Substitutions in a minibinder against a KTSC domain-containing protein

The starting design was an 82-residue helical minibinder, modelled against a KTSC domain-containing protein from Gammaproteobacteria. Every structure and effect described here was computed rather than measured.

Target sequence: MTDCFELSDAKLMQENGVISKVEIITEESNGYVITFLGKNGQQFYLKTQRGSIRYFKTLDSAFNTIQSLGYDVSKLVVVNKGE

Starting design: QRRLEVLEVREPTPENIRLLDEAYEEVAARAAPEDRDLVRFIEDLRRRLRRARSERERRRYYQPARITIQVLNSLNRARAAQ

Folding the sequences together gives this model.
């Protein structure tokens, strides 16, 4: 099972220097997913409180969520997972 | 050594919290000075875990603590490999 964070965990870890990078992954028909790269290079996904990976319908909503973590959105990268 | 395998265990049972503390002591002993902010963050999370009175509170602090210890362990290993 992939390690995932709820928003509150992500905020806590971003604020305390655990996260080195945040990315948006586009999955075409499924929308957008937020991932975090830990200082060690390990990848983590944003999840809902119910435990599933959180999908965003729009790039704007994913962007606003990342901004709310205190992440510098001028560094934000969007990566295409699919083909 | 299998004592760090607790870092893959997501359930915050009392036994797993004790094992997490043991893993932390081993990992923190090797931490580079550059990573002392991570050590302080883990210490704060451990303090909160010790004070927790409910399963909800234990789950809130166990996962960030577990993951941050994993990150620190990885950093220790990478630095040792130089």
């Amino acid at each position: 099972m992939t390690d995932c964070f709820e928003l509150s965990d992500a905020k806590l870890m971003q604020e305390n220097g655990v996260i080195s990078k945040v990315e948006i992954i586009t999955e075409e028909s499924n929308g957008y997913v937020i991932t975090f790269l830990g200082k060690n290079g390990q990848q983590f996904y944003l999840k809902t409180q119910r435990g599933s990976i959180r999908y965003f319908k729009t790039l704007d909503s994913a962007f606003n969520t990342i901004q709310s973590l205190g992440y510098d959105v001028s560094k934000l990268v969007v990566v295409n997972k699919g083909e | 050594q299998r004592r760090l395998e607790v870092l893959e265990v997501r359930e915050p049972t009392p036994e797993n919290i004790r094992l997490l503390d043991e893993a932390y002591e081993e990992v923190a002993a090797r931490a580079a000075p550059e990573d002392r902010d991570l050590v302080r963050f883990i210490e704060d999370l451990r303090r909160r875990l010790r004070r927790a009175r409910s399963e909800r509170e234990r789950r809130r602090y166990y996962q960030p603590a577990r993951i941050t210890i994993q990150v620190l362990n990885s950093l220790n290993r990478a630095r040792a490999a130089q």

The binder lay against the target mainly through its third and fourth helices. On helix 3, L38 and F41 covered the target's V18, with F41 also reaching L12 and N16. On helix 4, P64 rested on the target's D9, I67 on D3, M13 and F44, and T68 on V18, while V71, S74 and L75 lined the loop carrying K39 and N40. The binder's R10 and R66 both formed salt bridges with the target's D3. Each design was made from the best one so far, called the baseline, and compared with it.

The first design carried V71M, in helix 4, where the valine had rested against the target's N40. With V71M applied, predicted binding was greatly reduced. The methionine reached the target's V18, G38, K39, N40 and F44, but the binder's I67 lost M13 and T68 lost V18. The longer side chain may have gained its contacts at its neighbors' expense. The starting design remained the baseline.

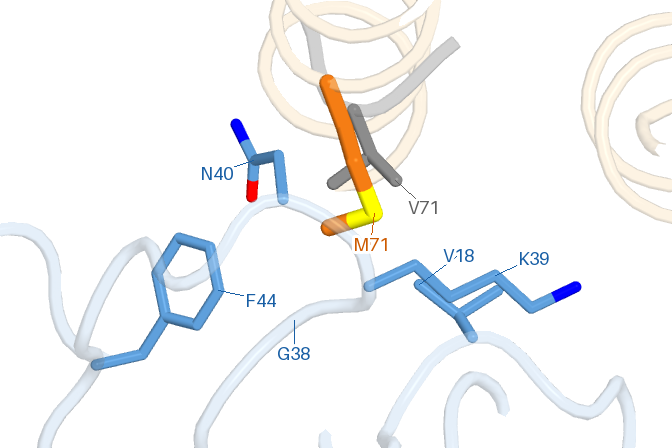
V71M beside the target's V18, G38, K39, N40 and F44, with the old side chain gray, the new one orange and target residues blue. These views use one predicted model apiece and draw its polar contacts as dashes; the text goes by what most predictions agree on, which may be fewer bonds.

L38H replaced the helix 3 leucine that lay on the target's V18. In the modelled complex, this variant bound far less favorably than the baseline, and it was set aside. It could not be placed reliably on the target. A polar ring was probably a poor partner for the nonpolar valine.

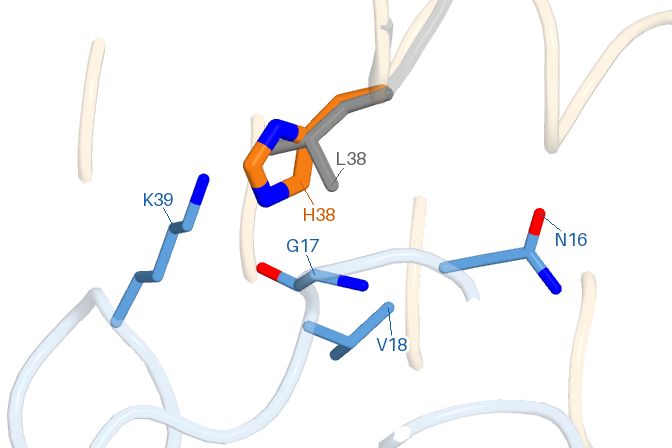
L38H, overlaid on the baseline pose, near the target's N16, G17, V18 and K39.

R60M changed a helix 4 arginine that only grazed the target's S8 and D9. With R60M, the predicted association seemed to hold, and the baseline stayed. The methionine just brushed D9, suggesting that the positive charge had contributed little here.

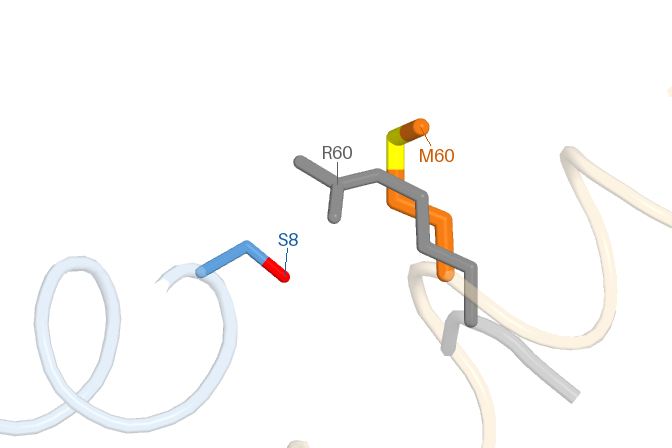
R60M near the target's S8.

I67F altered the helix 4 isoleucine that touched the target's D3, M13 and F44. With I67F applied, predicted binding was enhanced. The phenylalanine contacted D3, F5, V18, G38, Q42 and F44. The binder's Q63 and P64 also settled on the target's F5, and R60 gained a salt bridge to D9. A broad aromatic ring likely filled this partly hydrophobic patch, which has phenylalanines of its own, better than isoleucine had. This design became the baseline.

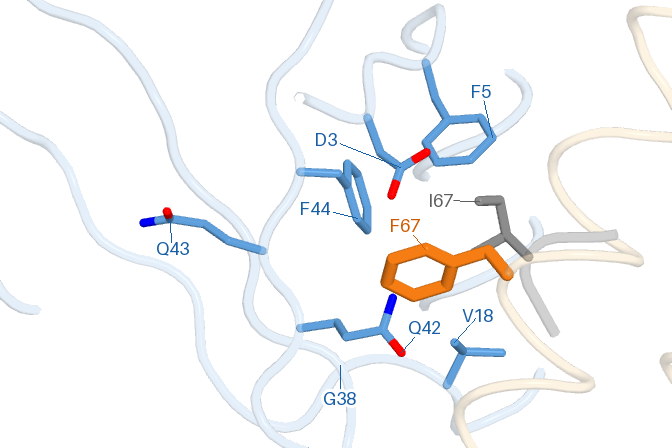
I67F among the target's D3, F5, V18, G38, Q42, Q43 and F44.

L45A shortened a helix 3 leucine that made only glancing contact with the target's L12. The variant was predicted to bind less favorably than the baseline and was not kept. The alanine had no consistent contact with the target, though the binder's F67 picked up M13. So small a loss hardly explained the result, and the leucine may also have supported the binder's own packing.

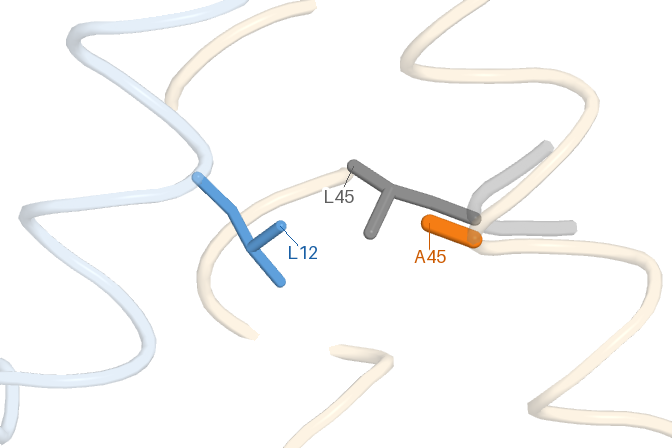
L45A near the target's L12.

E8R reversed a charge in helix 1, where the glutamate skimmed the target's M1. The computed association seemed unchanged, so the baseline stood. The arginine skimmed M1 too, and this position was probably too peripheral for its charge to matter.

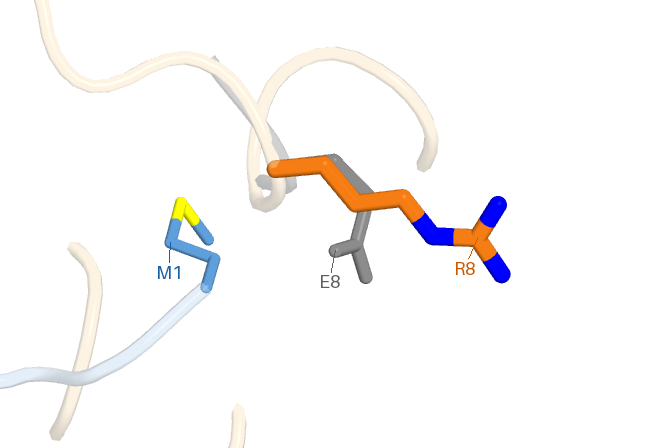
E8R near the target's M1.

F67L replaced the ring that spanned the target's D3, F5, V18, G38, Q42 and F44. With F67L applied, binding was predicted to fall sharply. The leucine retained only F5 and F44. The binder's Q63 and P64 came off F5, and new contacts, including a hydrogen bond from Q63 to the backbone of the target's C4, evidently did not compensate. Hydrophobicity alone seemed insufficient without the ring's size and shape, and F67 stayed.

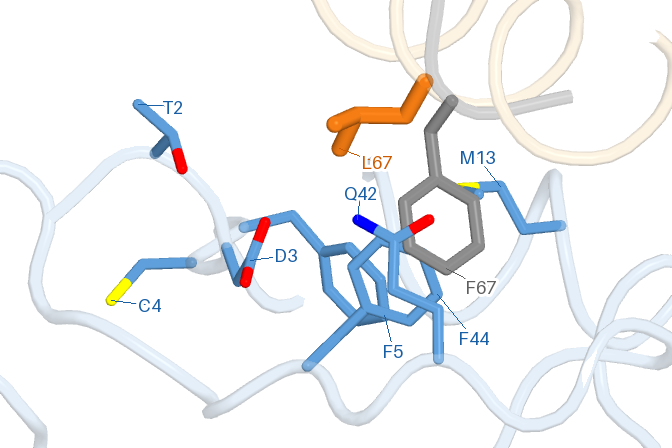
F67L with the target's T2, D3, C4, F5, M13, Q42 and F44.

L38S and P64W came together, changing the leucine on the target's V18 and the helix 4 proline on its F5. In simulations, the variant was predicted to bind much less favorably than the baseline, and it was dropped. No dependable binding arrangement emerged. Serine may have left V18 uncovered, or tryptophan may have crowded the interface, but the two effects could not be separated.

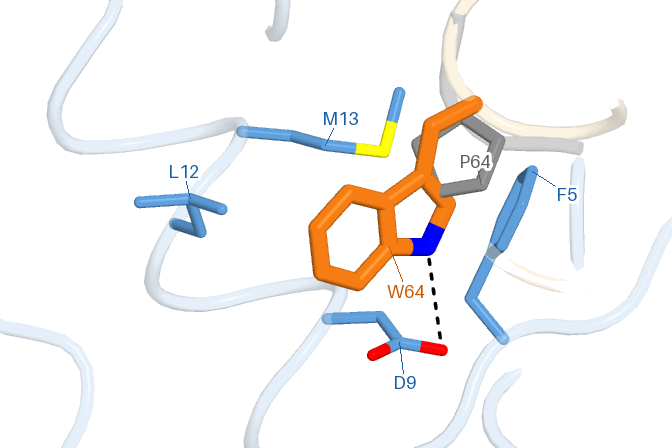
P64W near the target's F5, D9, L12 and M13.

Another design paired R10N with F67S. The binder's R10, in a loop, had touched the target's M1, hydrogen-bonded to the backbone of T2 and formed a salt bridge with D3, while F67 had covered the patch around F5 and F44. With this pair, the predicted association deteriorated severely, and neither was kept. The model found no convincing placement for the binder. Losing the ring was a plausible cause, given F67L, although R10N could have contributed.

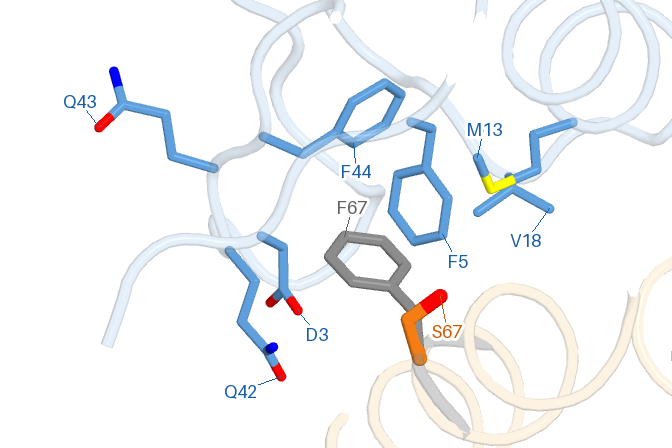
F67S, overlaid on the baseline pose, among the target's D3, F5, M13, V18, Q42, Q43 and F44.

R60Y replaced an arginine that by now had a hydrogen bond to the target's S8 and a salt bridge to D9. With R60Y applied, predicted binding was maintained, and the baseline was unchanged. The tyrosine lay against S8, D9 and L12, and the binder's R56 gained a salt bridge to the target's E6. These contacts may have offset the ones lost, though R60M had already suggested a tolerant position.

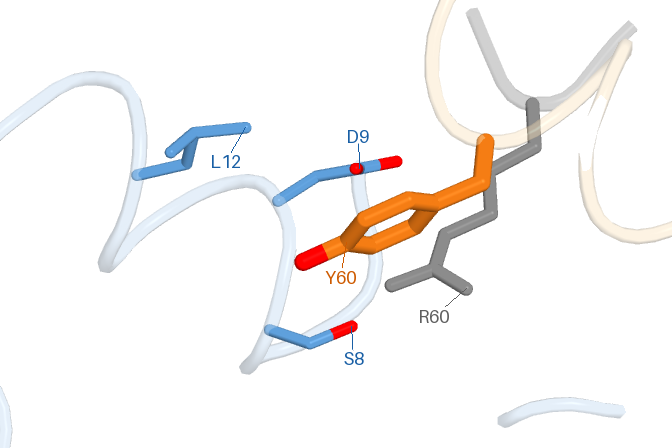
R60Y beside the target's S8, D9 and L12.

L45I swapped the leucine at the fringe of the target's L12 for its isomer. In the modelled complex, the variant bound far less favorably than the baseline and was discarded. Like alanine, isoleucine made no lasting contact with the target, which did not account for so large an effect. Leucine's particular shape may have mattered for seating helix 3.

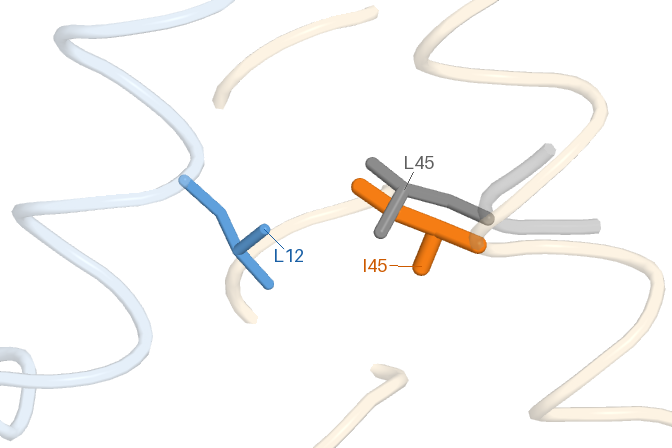
L45I near the target's L12.

R10N was then combined with Q63T, changing the arginine that engaged the target's M1, T2 and D3 and the helix 4 glutamine on its F5. The computed association deteriorated, and the baseline stayed. The threonine still touched F5, while the asparagine kept only M1. The lost hydrogen bond and salt bridge might have been responsible, but neither substitution was tested alone.

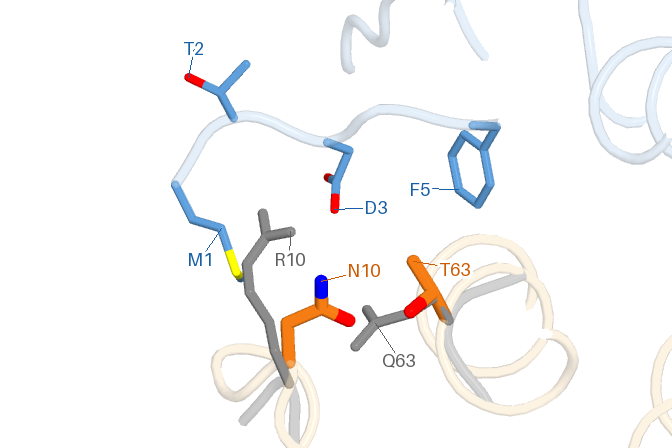
R10N and Q63T with the target's M1, T2, D3 and F5.

D37N and V71M were introduced together. The binder's D37, in helix 3, had no regular contact with the target, and V71 lay against its K39 and N40. With both applied, predicted binding was enhanced, and this design became the baseline. The asparagine, whose amide can donate a hydrogen bond as aspartate's carboxylate cannot, bonded to the backbone of the target's N16. The methionine contacted V18, G38, N40 and Q42. Both M71 and F67 made backbone hydrogen bonds with Q42, F67 reached M13, and the binder's D35 formed a salt bridge with K39.

V71M alone had fared badly in the starting design. The phenylalanine at position 67 may have changed how the methionine fitted, or D37N may have supplied the gain, so neither new substitution could take sole credit.

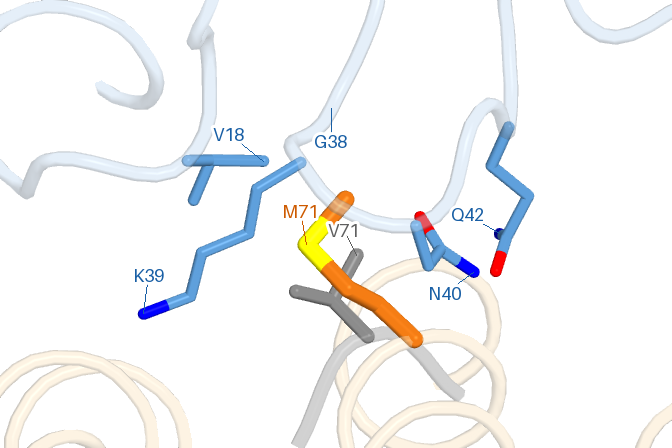
V71M among the target's V18, G38, K39, N40 and Q42.

R10H and E34N altered two binder loop residues, the arginine on the target's M1, T2 and D3 and a glutamate that brushed its K39. The variant was expected from simulations to bind about as favorably as the baseline, which was retained. The asparagine still brushed K39, and the histidine touched only M1. The arginine's polar bonds thus appeared dispensable here, which cautioned against blaming their loss for the R10N and Q63T result. The binder's R79 also no longer sat close to the like-charged K39, possibly offsetting some cost.

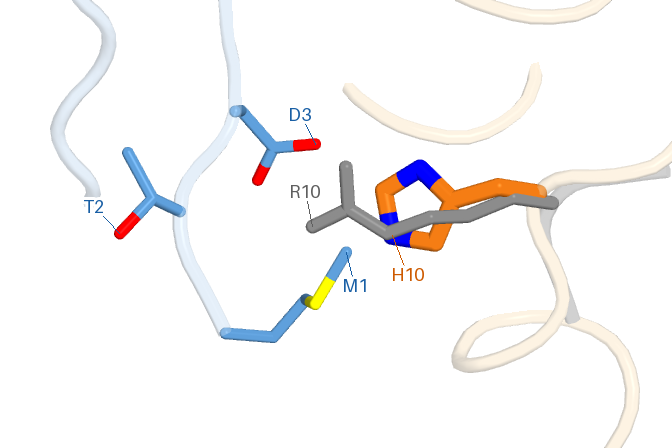
R10H near the target's M1, T2 and D3.

F41V shrank the helix 3 residue that covered the target's L12, M13, N16 and V18. With F41V, the predicted association weakened greatly, so F41 stayed. The valine kept only N16 and V18, and the binder's F67 lost M13 and V18. The smaller side chain probably left this surface underfilled and unsettled the neighboring ring.

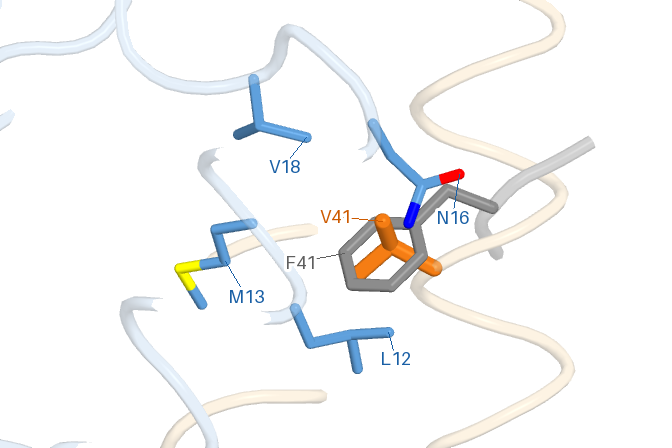
F41V with the target's L12, M13, N16 and V18.

F41Y added a hydroxyl to that same ring over the target's L12, M13, N16 and V18. With F41Y applied, computed binding was maintained, and the baseline stood. The tyrosine gave up L12 but kept the other contacts, and F67 held its own. Set beside F41V, this suggested that aromatic bulk mattered more than touching L12.

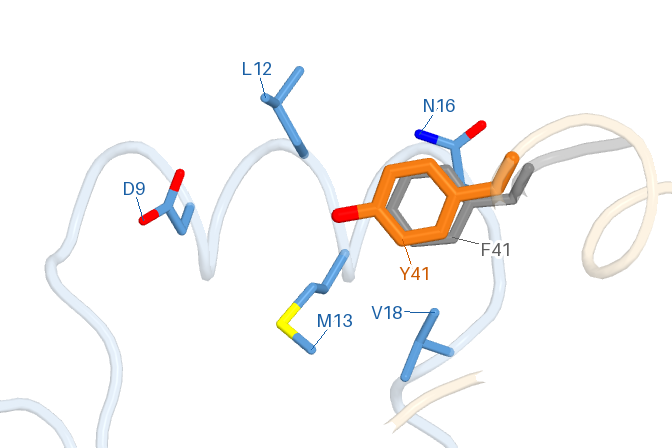
F41Y with the target's D9, L12, M13, N16 and V18.

F41Y was also paired with F67K. F41 had covered the target's L12, M13, N16 and V18, while F67 had contacted D3, F5, M13, V18, Q42, Q43 and F44. In simulations, the variant was predicted to bind far less favorably than the baseline, and it was not kept. Its position on the target could not be modelled with confidence. Since F41Y alone was tolerated, the lysine was the likely cause, placing a charge among nonpolar residues where a ring had been.

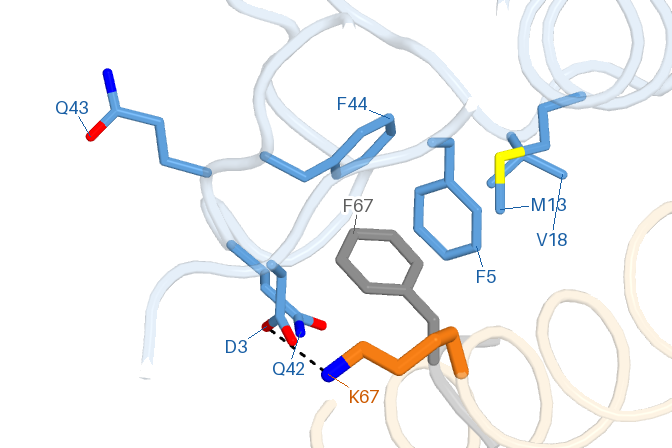
F67K, overlaid on the baseline pose, among the target's D3, F5, M13, V18, Q42, Q43 and F44.

The best design overall carried D37N, I67F and V71M. It was predicted to bind far better than the starting design, with a confidently modelled interface.

Final design: QRRLEVLEVREPTPENIRLLDEAYEEVAARAAPEDRNLVRFIEDLRRRLRRARSERERRRYYQPARFTIQMLNSLNRARAAQ

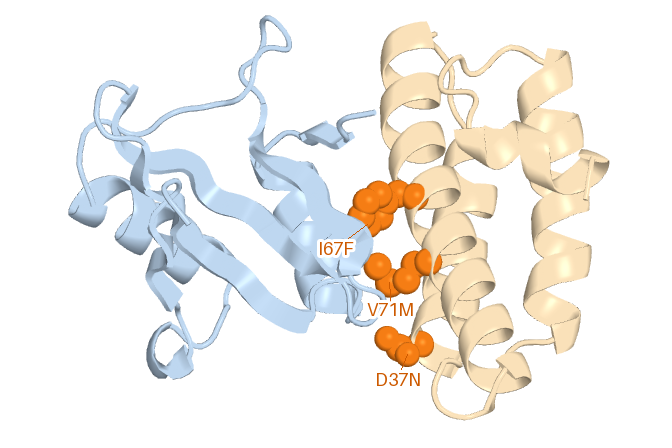
The final complex, with the target pale blue, the binder pale orange and the side chains that differ from the start as orange spheres.

Against this target, the predictions favored two aromatic side chains on the binder: phenylalanine at position 67, over the target's F5, M13, V18 and F44, and phenylalanine or tyrosine at 41, over M13, N16 and V18. They favored keeping leucine at 38, against V18, and at 45, despite its slight contact. Asparagine at 37, bonded to the backbone of the target's N16, and methionine at 71, beside G38, N40 and Q42, were favored as a pair with F67 present. The binder's positions 8 and 60 tolerated change, as did 10 and 34 in the R10H and E34N pairing, so a salt bridge at the rim was not necessarily essential. The predictions argued against smaller or charged side chains at 67, a small one at 41, polar ones at 38, and methionine at 71 on its own.